# A minibinder against a putative gamma-glutamylcyclotransferase

The surface this binder covers is a largely helical patch of leucines, alanines and aromatic rings, edged by charged side chains and the target's C-terminal tail. The target is a putative gamma-glutamylcyclotransferase from Actinomycetes, possibly a single domain of the protein, and its partner is a 93-residue minibinder. All structures and binding effects described here are computed predictions, not experimental measurements.

Target sequence: MDALAGDDRPPGPADPAGATRCEPDGLFVYGTLRFPEVLQALLGRVPELEPARAVGWRVKALPGVVYPGLVADPGGVADGLLMTGLSEAERRLLDAYEGESYEPRRMALDDGRRAWTYVWKGRTEPDDWNPARFAERDLPAYLDQWRP

Starting binder sequence: MEEAYREFFRLAREEYYTFKELLKNRAKLIVILGRVLRKLKRRTGSEEVAKRVFERLWENSGEYGELAERVFKSYGSAEKLFKKAFNFGDIPN

Modelled complex:
Amino acid sequence: MDALAGDDRPPGPADPAGATRCEPDGLFVYGTLRFPEVLQALLGRVPELEPARAVGWRVKALPGVVYPGLVADPGGVADGLLMTGLSEAERRLLDAYEGESYEPRRMALDDGRRAWTYVWKGRTEPDDWNPARFAERDLPAYLDQWRP
Amino acid sequence: MEEAYREFFRLAREEYYTFKELLKNRAKLIVILGRVLRKLKRRTGSEEVAKRVFERLWENSGEYGELAERVFKSYGSAEKLFKKAFNFGDIPN
């Protein structure tokens, strides 16, 4: 009987920073990962989160989807949360969750700390993304996509 | 079709998760399964091939243990689970 993958496979070819990506710097989250319900479903826990801001970035609505994208914008401010205390395995899951449309990138927060974040690679709508509206209108359906 | 089925498992082994780990967390299952199925679509050039490969996996789920069968069958049909997983990349990304 062939099982899907072995028990404890070694990591595949790591990116250059794979072994150290989760340790000294936190992860700036601004979209669906800012919600404890999403983190609970993905990780089985809610990591430490604190309010954070990034100057020079903006959280934009995206065409045809309910989730947002972070893009560079010299006059912009992106509000979000700094997530800390992720294990290497947890960080790999979040990278897989974000997929290929987002690029992990190091950034500076407005208080001088460095963090990783997920930068959107595609087109955006003119409007900023509204997290309160997402939480009120879209989050329940968003969570249902994982359920039977 | 046999080649595509083998390619699915080759791609799945490149992921850092065992099947047992995925079966214990529905969000992980959907995320990782979707990733593998989309890679398979890219390698074969066909979403229909990816769907047929998944249907075979679905039908054989009991061969991977009672947990696998229970978790897969809880989604009601191969089509429902395939759609949830394959289309997931269109939501978070």

The binder's third helix lays Ala27, Lys28, Ile30 and Val31 across a patch that includes target Leu42, Leu93, Ala96, Tyr97 and Trp146. Binder Tyr75 and Lys84 meet the tail, while binder Tyr16 and Tyr17 rest on target Arg92 and Leu93. Every mutation is in the binder, and each variant is built from and compared with the incumbent, the best design so far.

## Helix 3 and the binder's C-terminal loop

R26A+V31L alters helix 3 where Arg26 lies against target Pro148 and Val31 sits on target Ala96 and Tyr97. The pair is predicted to be severely damaging. The variant cannot be placed reliably on the target, so there are no new contacts to interpret, and this result alone cannot assign the loss to either mutation.

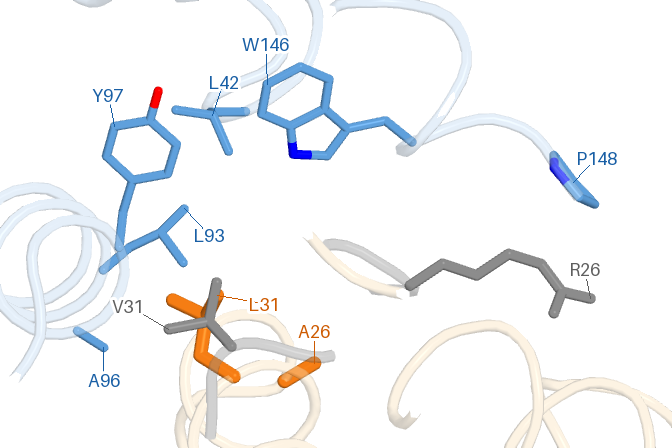
R26A+V31L is shown with old side chains in gray, new ones in orange, and target residues, including Ala96, Tyr97 and Pro148, in blue. Throughout, dashed lines are the polar contacts of just the one model drawn; the text follows the consensus of the predictions, so the two can differ.

D90S replaces a loop aspartate that only grazes target Val65 and Tyr67. The modelled interface improves, and this variant becomes the incumbent. Ser90 merely brushes Tyr67, so the contacts do not explain the gain. One possibility is that a neutral side chain is easier to accommodate than a carboxylate beside these uncharged residues.

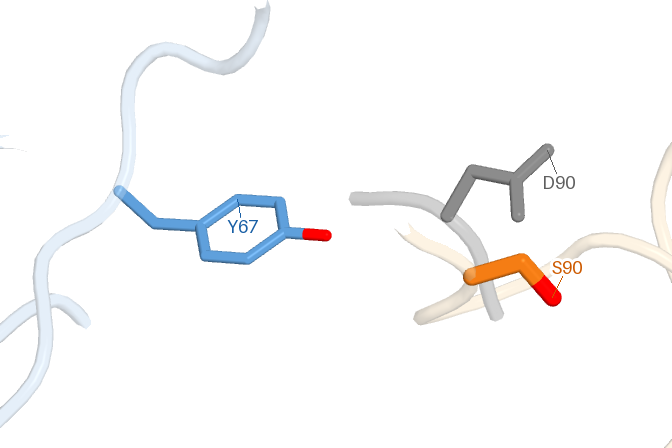
D90S is shown beside target Tyr67.

## Around the target's tail

Y75V changes a helix 5 tyrosine that hydrogen-bonds to the backbone of target Trp146 and leans on Arg147 and Pro148. The result is a poorer predicted binder. Val75 keeps no steady hold on the target, although binder Arg35 now meets target Ala96. Valine is probably too short to reach across to the tail.

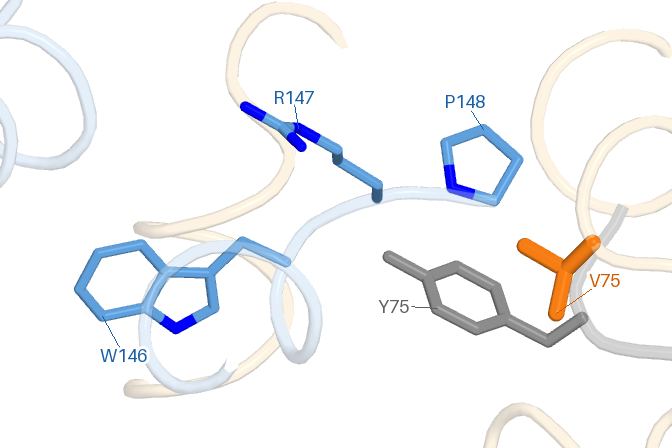
Y75V is shown with target Trp146, Arg147 and Pro148.

K84E reverses the charge of a helix 6 lysine that hydrogen-bonds to the backbone of target Gln145 and Arg147 and touches Pro148. It is predicted to be tolerated, without displacing the incumbent. Glu84 hardly reaches Gln145, and binder Tyr75 loses its hydrogen bond and its contact with Arg147. Elsewhere, binder Lys28 meets target Leu43, and binder Arg35 settles on target Ala96, close to the like charge of target Arg92. The new packing may compensate, or these hydrogen bonds may be worth little because water competes for the same groups.

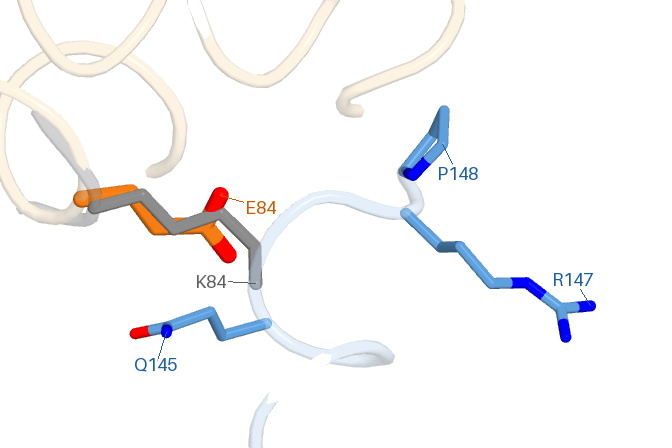
K84E is shown with target Gln145, Arg147 and Pro148.

G89F puts an aromatic ring on a loop glycine that scarcely contacts target Tyr67. The modelled interface deteriorates. Yet Phe89 makes a backbone hydrogen bond to Tyr67 and lies against target Tyr97 and Glu98, while binder Arg35 again meets target Ala96. Added contacts do not guarantee a better design. Glycine permits backbone angles that other residues disfavor, and the loop may depend on that freedom.

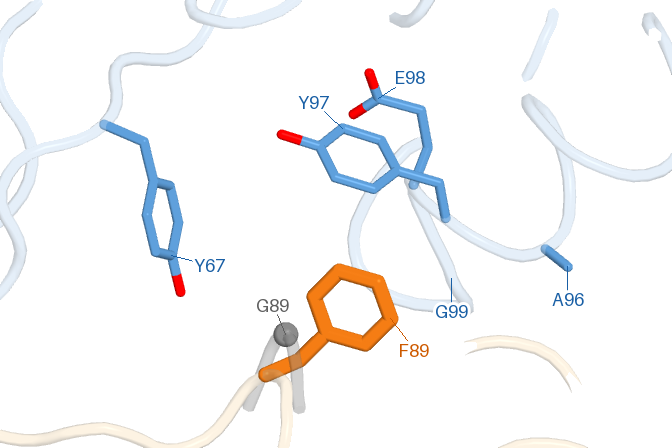
G89F is shown among target residues including Tyr67, Tyr97 and Glu98.

Y75L substitutes leucine for the tyrosine that engages target Trp146, Arg147 and Pro148. The predicted loss is large. Leu75 finds no lasting contact, the binder shifts on the target, and binder Ile32 parts from target Leu93. Hydrophobic character alone apparently cannot replace the flat ring and reach of tyrosine.

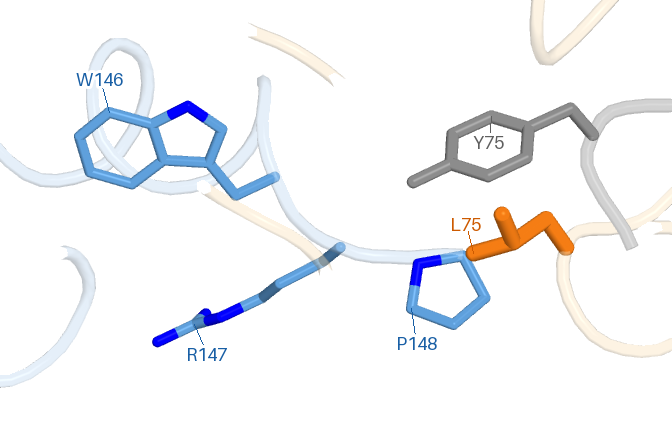
Y75L is shown beside target Trp146, Arg147 and Pro148.

R26V+Y75V places valines at two positions facing the tail: Arg26 touches target Pro148, and Tyr75 spans Trp146 to Pro148. This variant is inferior by the score. Val26 rests on Trp146, but Val75 only skims Pro148, and binder Tyr17 loses its hydrogen bond to the backbone of target Ala89. The outcome resembles that of Y75V alone, suggesting that Val26 neither rescues it nor adds much harm.

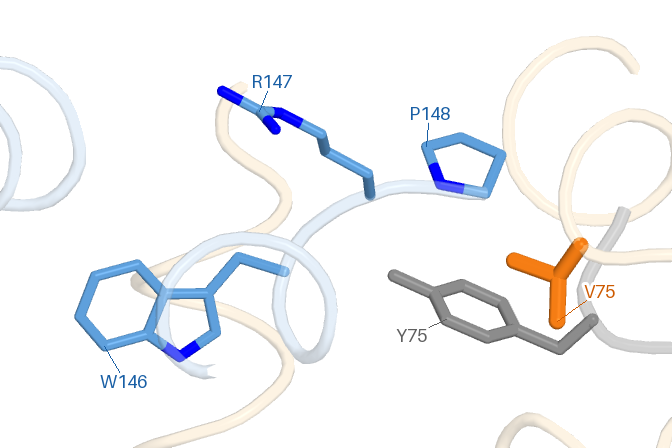
Y75V, from R26V+Y75V, is shown with target Trp146, Arg147 and Pro148.

## The rim of the interface

Y64N changes a helix 4 tyrosine that has no consistent contact with the target. Predicted binding is essentially unchanged, and the incumbent stays. Asn64 comes just within reach of target Met1 and Leu4, which suggests a position too peripheral to matter much.

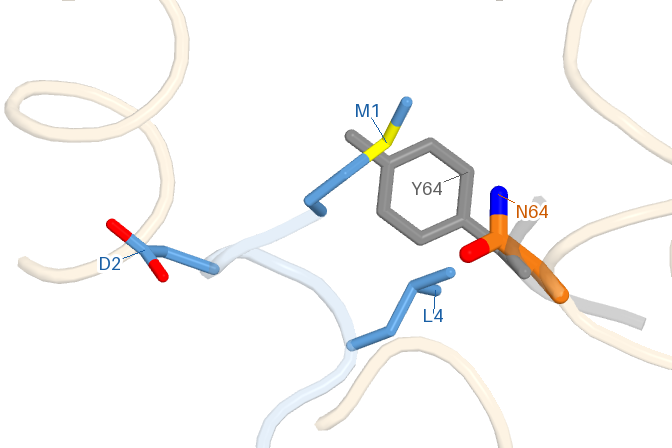
Y64N is shown with target Met1, Asp2 and Leu4.

Y17Q+G89I alters two loops. Tyr17 hydrogen-bonds to the backbone of target Ala89 and covers Leu93, while Gly89 lightly touches target Tyr67. The variant is a much poorer predicted binder. Gln17 has no steady partner, Ile89 presses on Tyr67, and the binder moves. Binder Tyr16 leaves target Arg92 and binder Tyr75 leaves target Arg147, while binder Arg35 reaches target Ala96. Losing the ring, restricting the glycine loop, or both could be responsible.

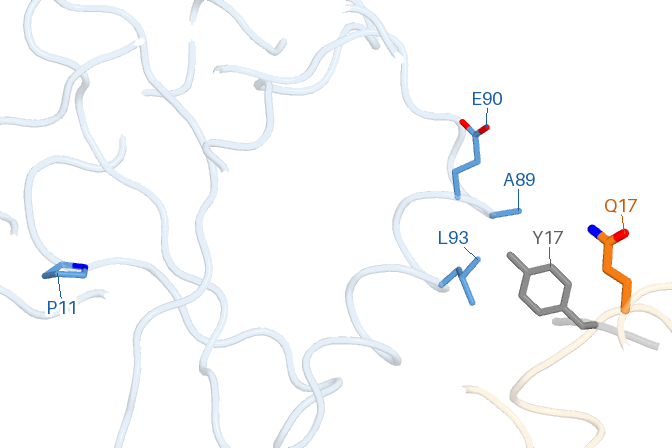
Y17Q, from Y17Q+G89I, is shown with target Pro11, Ala89, Glu90 and Leu93.

Y75R exchanges the ring lying along target Trp146, Arg147 and Pro148 for a long, positive side chain. The modelled interface deteriorates sharply. Arg75 retains only Pro148, although binder Arg26 picks up Trp146 and Arg147, and binder Arg35 touches target Ala96. Length seems insufficient too: arginine is flexible, and its charge may be unwelcome near target Arg147.

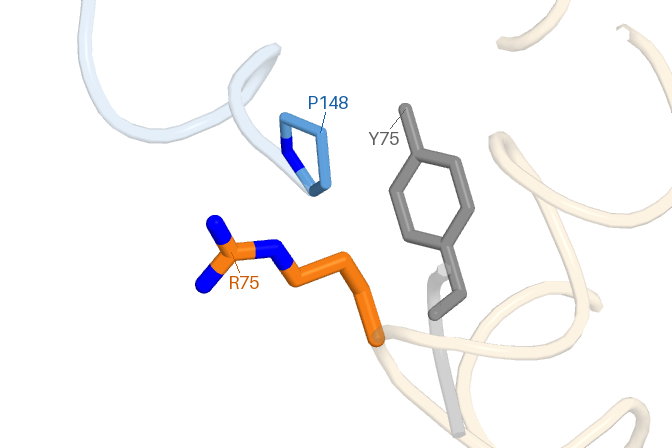
Y75R is shown beside target Pro148, with the old binder laid onto the new pose.

A12K+Y75H replaces a helix 1 alanine that touches target Leu4, together with the tyrosine on target Trp146, Arg147 and Pro148. The combination is predicted to be highly damaging, and no dependable bound arrangement emerges. Histidine's smaller, more polar ring may fit the tail poorly, or lysine may crowd Leu4, but neither mutation is tested alone.

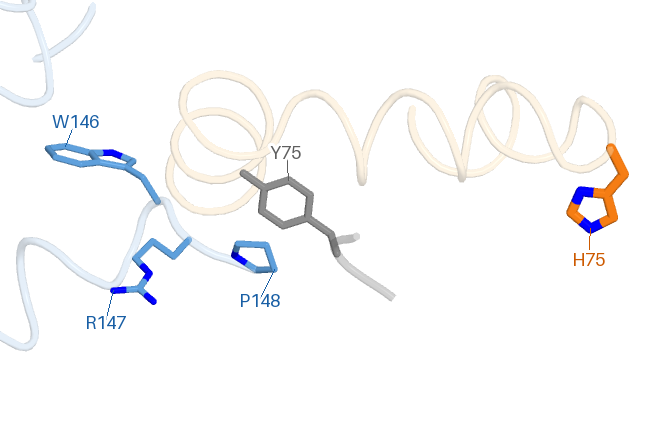
Y75H, from A12K+Y75H, is shown with target Trp146, Arg147 and Pro148, with the variant laid onto the earlier design's pose.

## The hydrophobic center and its surroundings

A27F+I32D changes helix 3 where Ala27 nestles among target Ala41, Leu42 and Trp146, and Ile32 lies against target Leu93. A large predicted loss follows, leaving the binder's placement uncertain. Phenylalanine could overfill the space that holds a methyl group, and aspartate would bring a charge against a nonpolar surface. Their separate effects cannot be read from the pair.

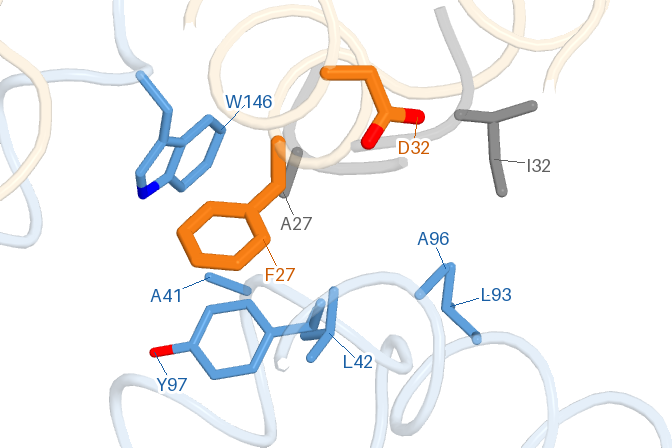
A27F+I32D is shown among target residues including Ala41, Leu42, Leu93 and Trp146.

Y64K puts a positive charge in place of the helix 4 tyrosine, which lacks a steady target partner. The mutation is predicted to be tolerated and is not carried forward. Lys64 also stays clear of the target. Together with Y64N, this suggests that side-chain identity counts for little here.

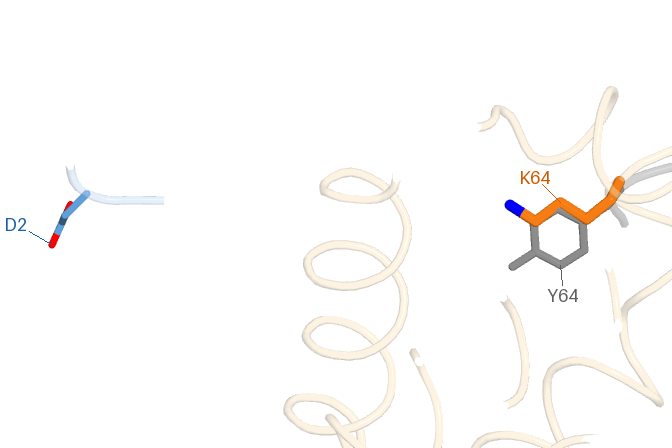
Y64K is shown with target Asp2.

I32N swaps the isoleucine against target Leu93 for a polar residue of similar size. The variant is far inferior by the score. Asn32 makes only glancing contact with Leu93. This single mutation shows that position 32 matters in its own right, probably because a nonpolar side chain shields the leucine from water and may also steady helix 3.

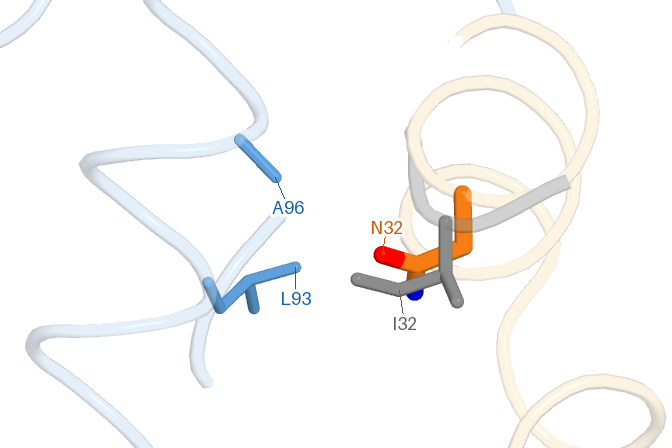
I32N is shown with target Leu93 and Ala96.

V31L slightly enlarges the side chain that, in the incumbent, sits on target Leu93, Ala96 and Tyr97. Predicted binding holds level, so Val31 stays. Leu31 keeps Ala96 and Tyr97, but both it and binder Ile32 lose Leu93, and binder Tyr17 gives up its hydrogen bond to target Ala89. In exchange, binder Arg35 meets Ala96, and binder Lys84 bonds to the backbone of target Asp144 and lies against Arg147. Since leucine alone is tolerated, the loss with R26A+V31L probably reflects Ala26 or the combination, though that variant also lacks D90S.

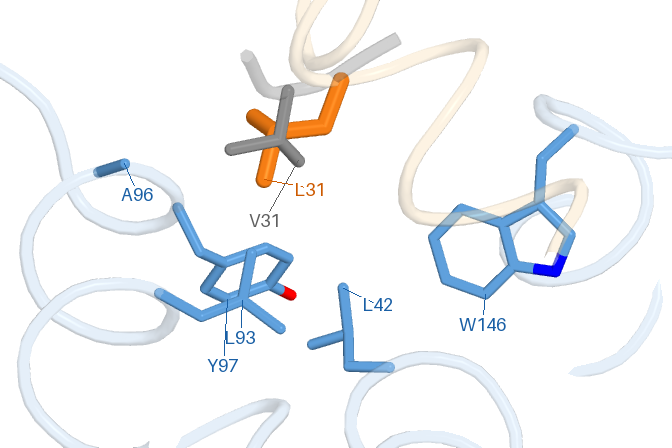
V31L is shown among target residues including Leu93, Ala96 and Tyr97.

Y75W offers a larger aromatic group where tyrosine meets target Trp146, Arg147 and Pro148. It is predicted to be strongly damaging, and the variant has no trustworthy position on the target. Aromatic character is apparently not enough. With every replacement tried here faring worse, the likeliest reading is that the site favors tyrosine's particular size and shape.

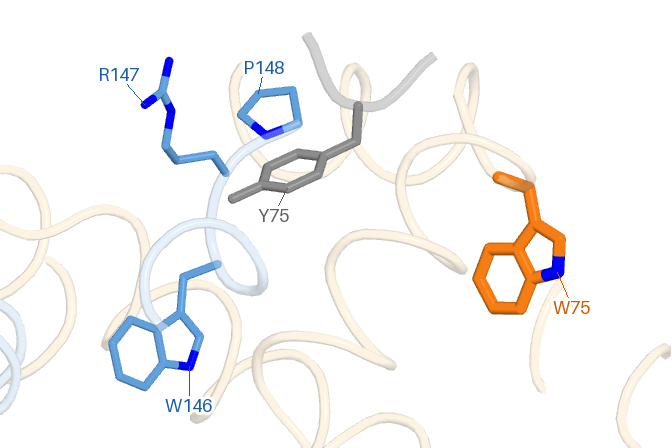
Y75W is shown with target Trp146, Arg147 and Pro148, with the variant superimposed on the earlier design's pose.

## Along the target helix bearing Arg92

R35S shortens a helix 3 arginine that only brushes target Ala96. The mutation is predicted to be advantageous and joins D90S in the incumbent. Ser35 touches Ala96 just as lightly, while binder Lys28 gains contact with target Leu43. Relief of charge repulsion is a plausible reason, since Arg35 approaches target Arg92 in the K84E variant. Notably, none of the variants that bring Arg35 more firmly onto Ala96 gives a predicted gain.

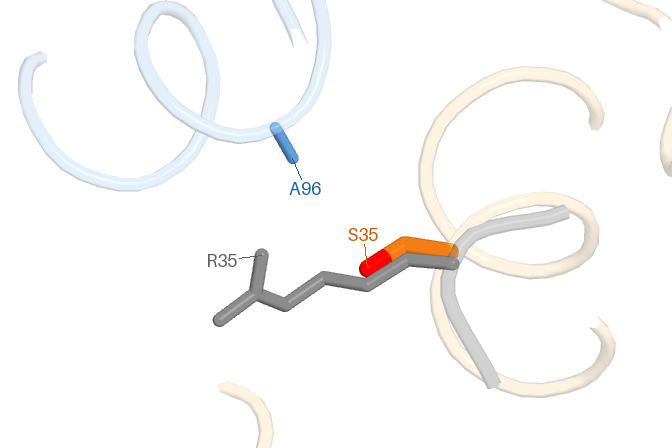
R35S is shown beside target Ala96.

Y16P+R26N changes a loop tyrosine that hydrogen-bonds to target Glu88 and lies on Glu88, Ala89 and Arg92, along with the arginine against target Pro148. The pair yields a predicted gain, and both mutations are kept. Pro16 rests on Ala89 and Arg92, Asn26 retains Pro148, and the binder shifts. Binder Glu14 gains a backbone hydrogen bond to Arg92, and binder Lys28 trades packing against target Leu42 for hydrogen bonds to the backbone of Leu42 and Leu43. Binder Tyr17 loses its bond to Ala89, and binder Ala27 leaves target Ala41. Proline may stiffen the loop in a useful shape, but neither mutation can be credited alone.

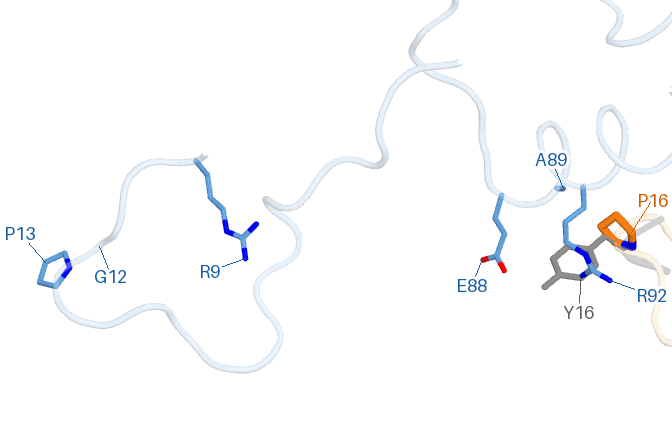
Y16P, from Y16P+R26N, is shown among target residues including Glu88, Ala89 and Arg92.

## The whole interface

The best design overall carries Y16P+R26N+R35S+D90S. It is a far better predicted binder than the start, and its interface is modelled with confidence.

Final binder sequence: MEEAYREFFRLAREEPYTFKELLKNNAKLIVILGSVLRKLKRRTGSEEVAKRVFERLWENSGEYGELAERVFKSYGSAEKLFKKAFNFGSIPN

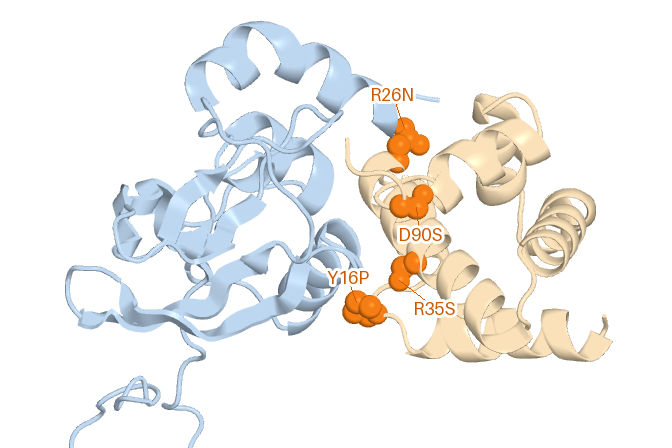
The final complex is shown with the target in pale blue, the binder in pale orange, and the side chains of Y16P+R26N+R35S+D90S as orange spheres.

The predictions favor a nonpolar face on binder helix 3: isoleucine at 32 against target Leu93, valine or leucine at 31 over target Ala96 and Tyr97, and probably a small residue at 27 between target Leu42 and Trp146. Binder Ile30 and Phe88 also cover Trp146, binder Asn25 and Lys28 bond to the target backbone, and binder Arg42 forms a salt bridge with target Glu100, although these positions are never varied.

At the target's tail, the predictions favor tyrosine at binder position 75. Its fit against target Pro148 may matter more than its hydrogen bond, which the final design lacks. Around the edges they favor small, neutral serines at 35 and 90, and proline at 16 together with asparagine at 26, while positions 64 and 84 accept the changes tried. They argue against replacing Tyr75, making position 32 polar or adding bulk at Gly89, and, less certainly, against removing the ring at 17.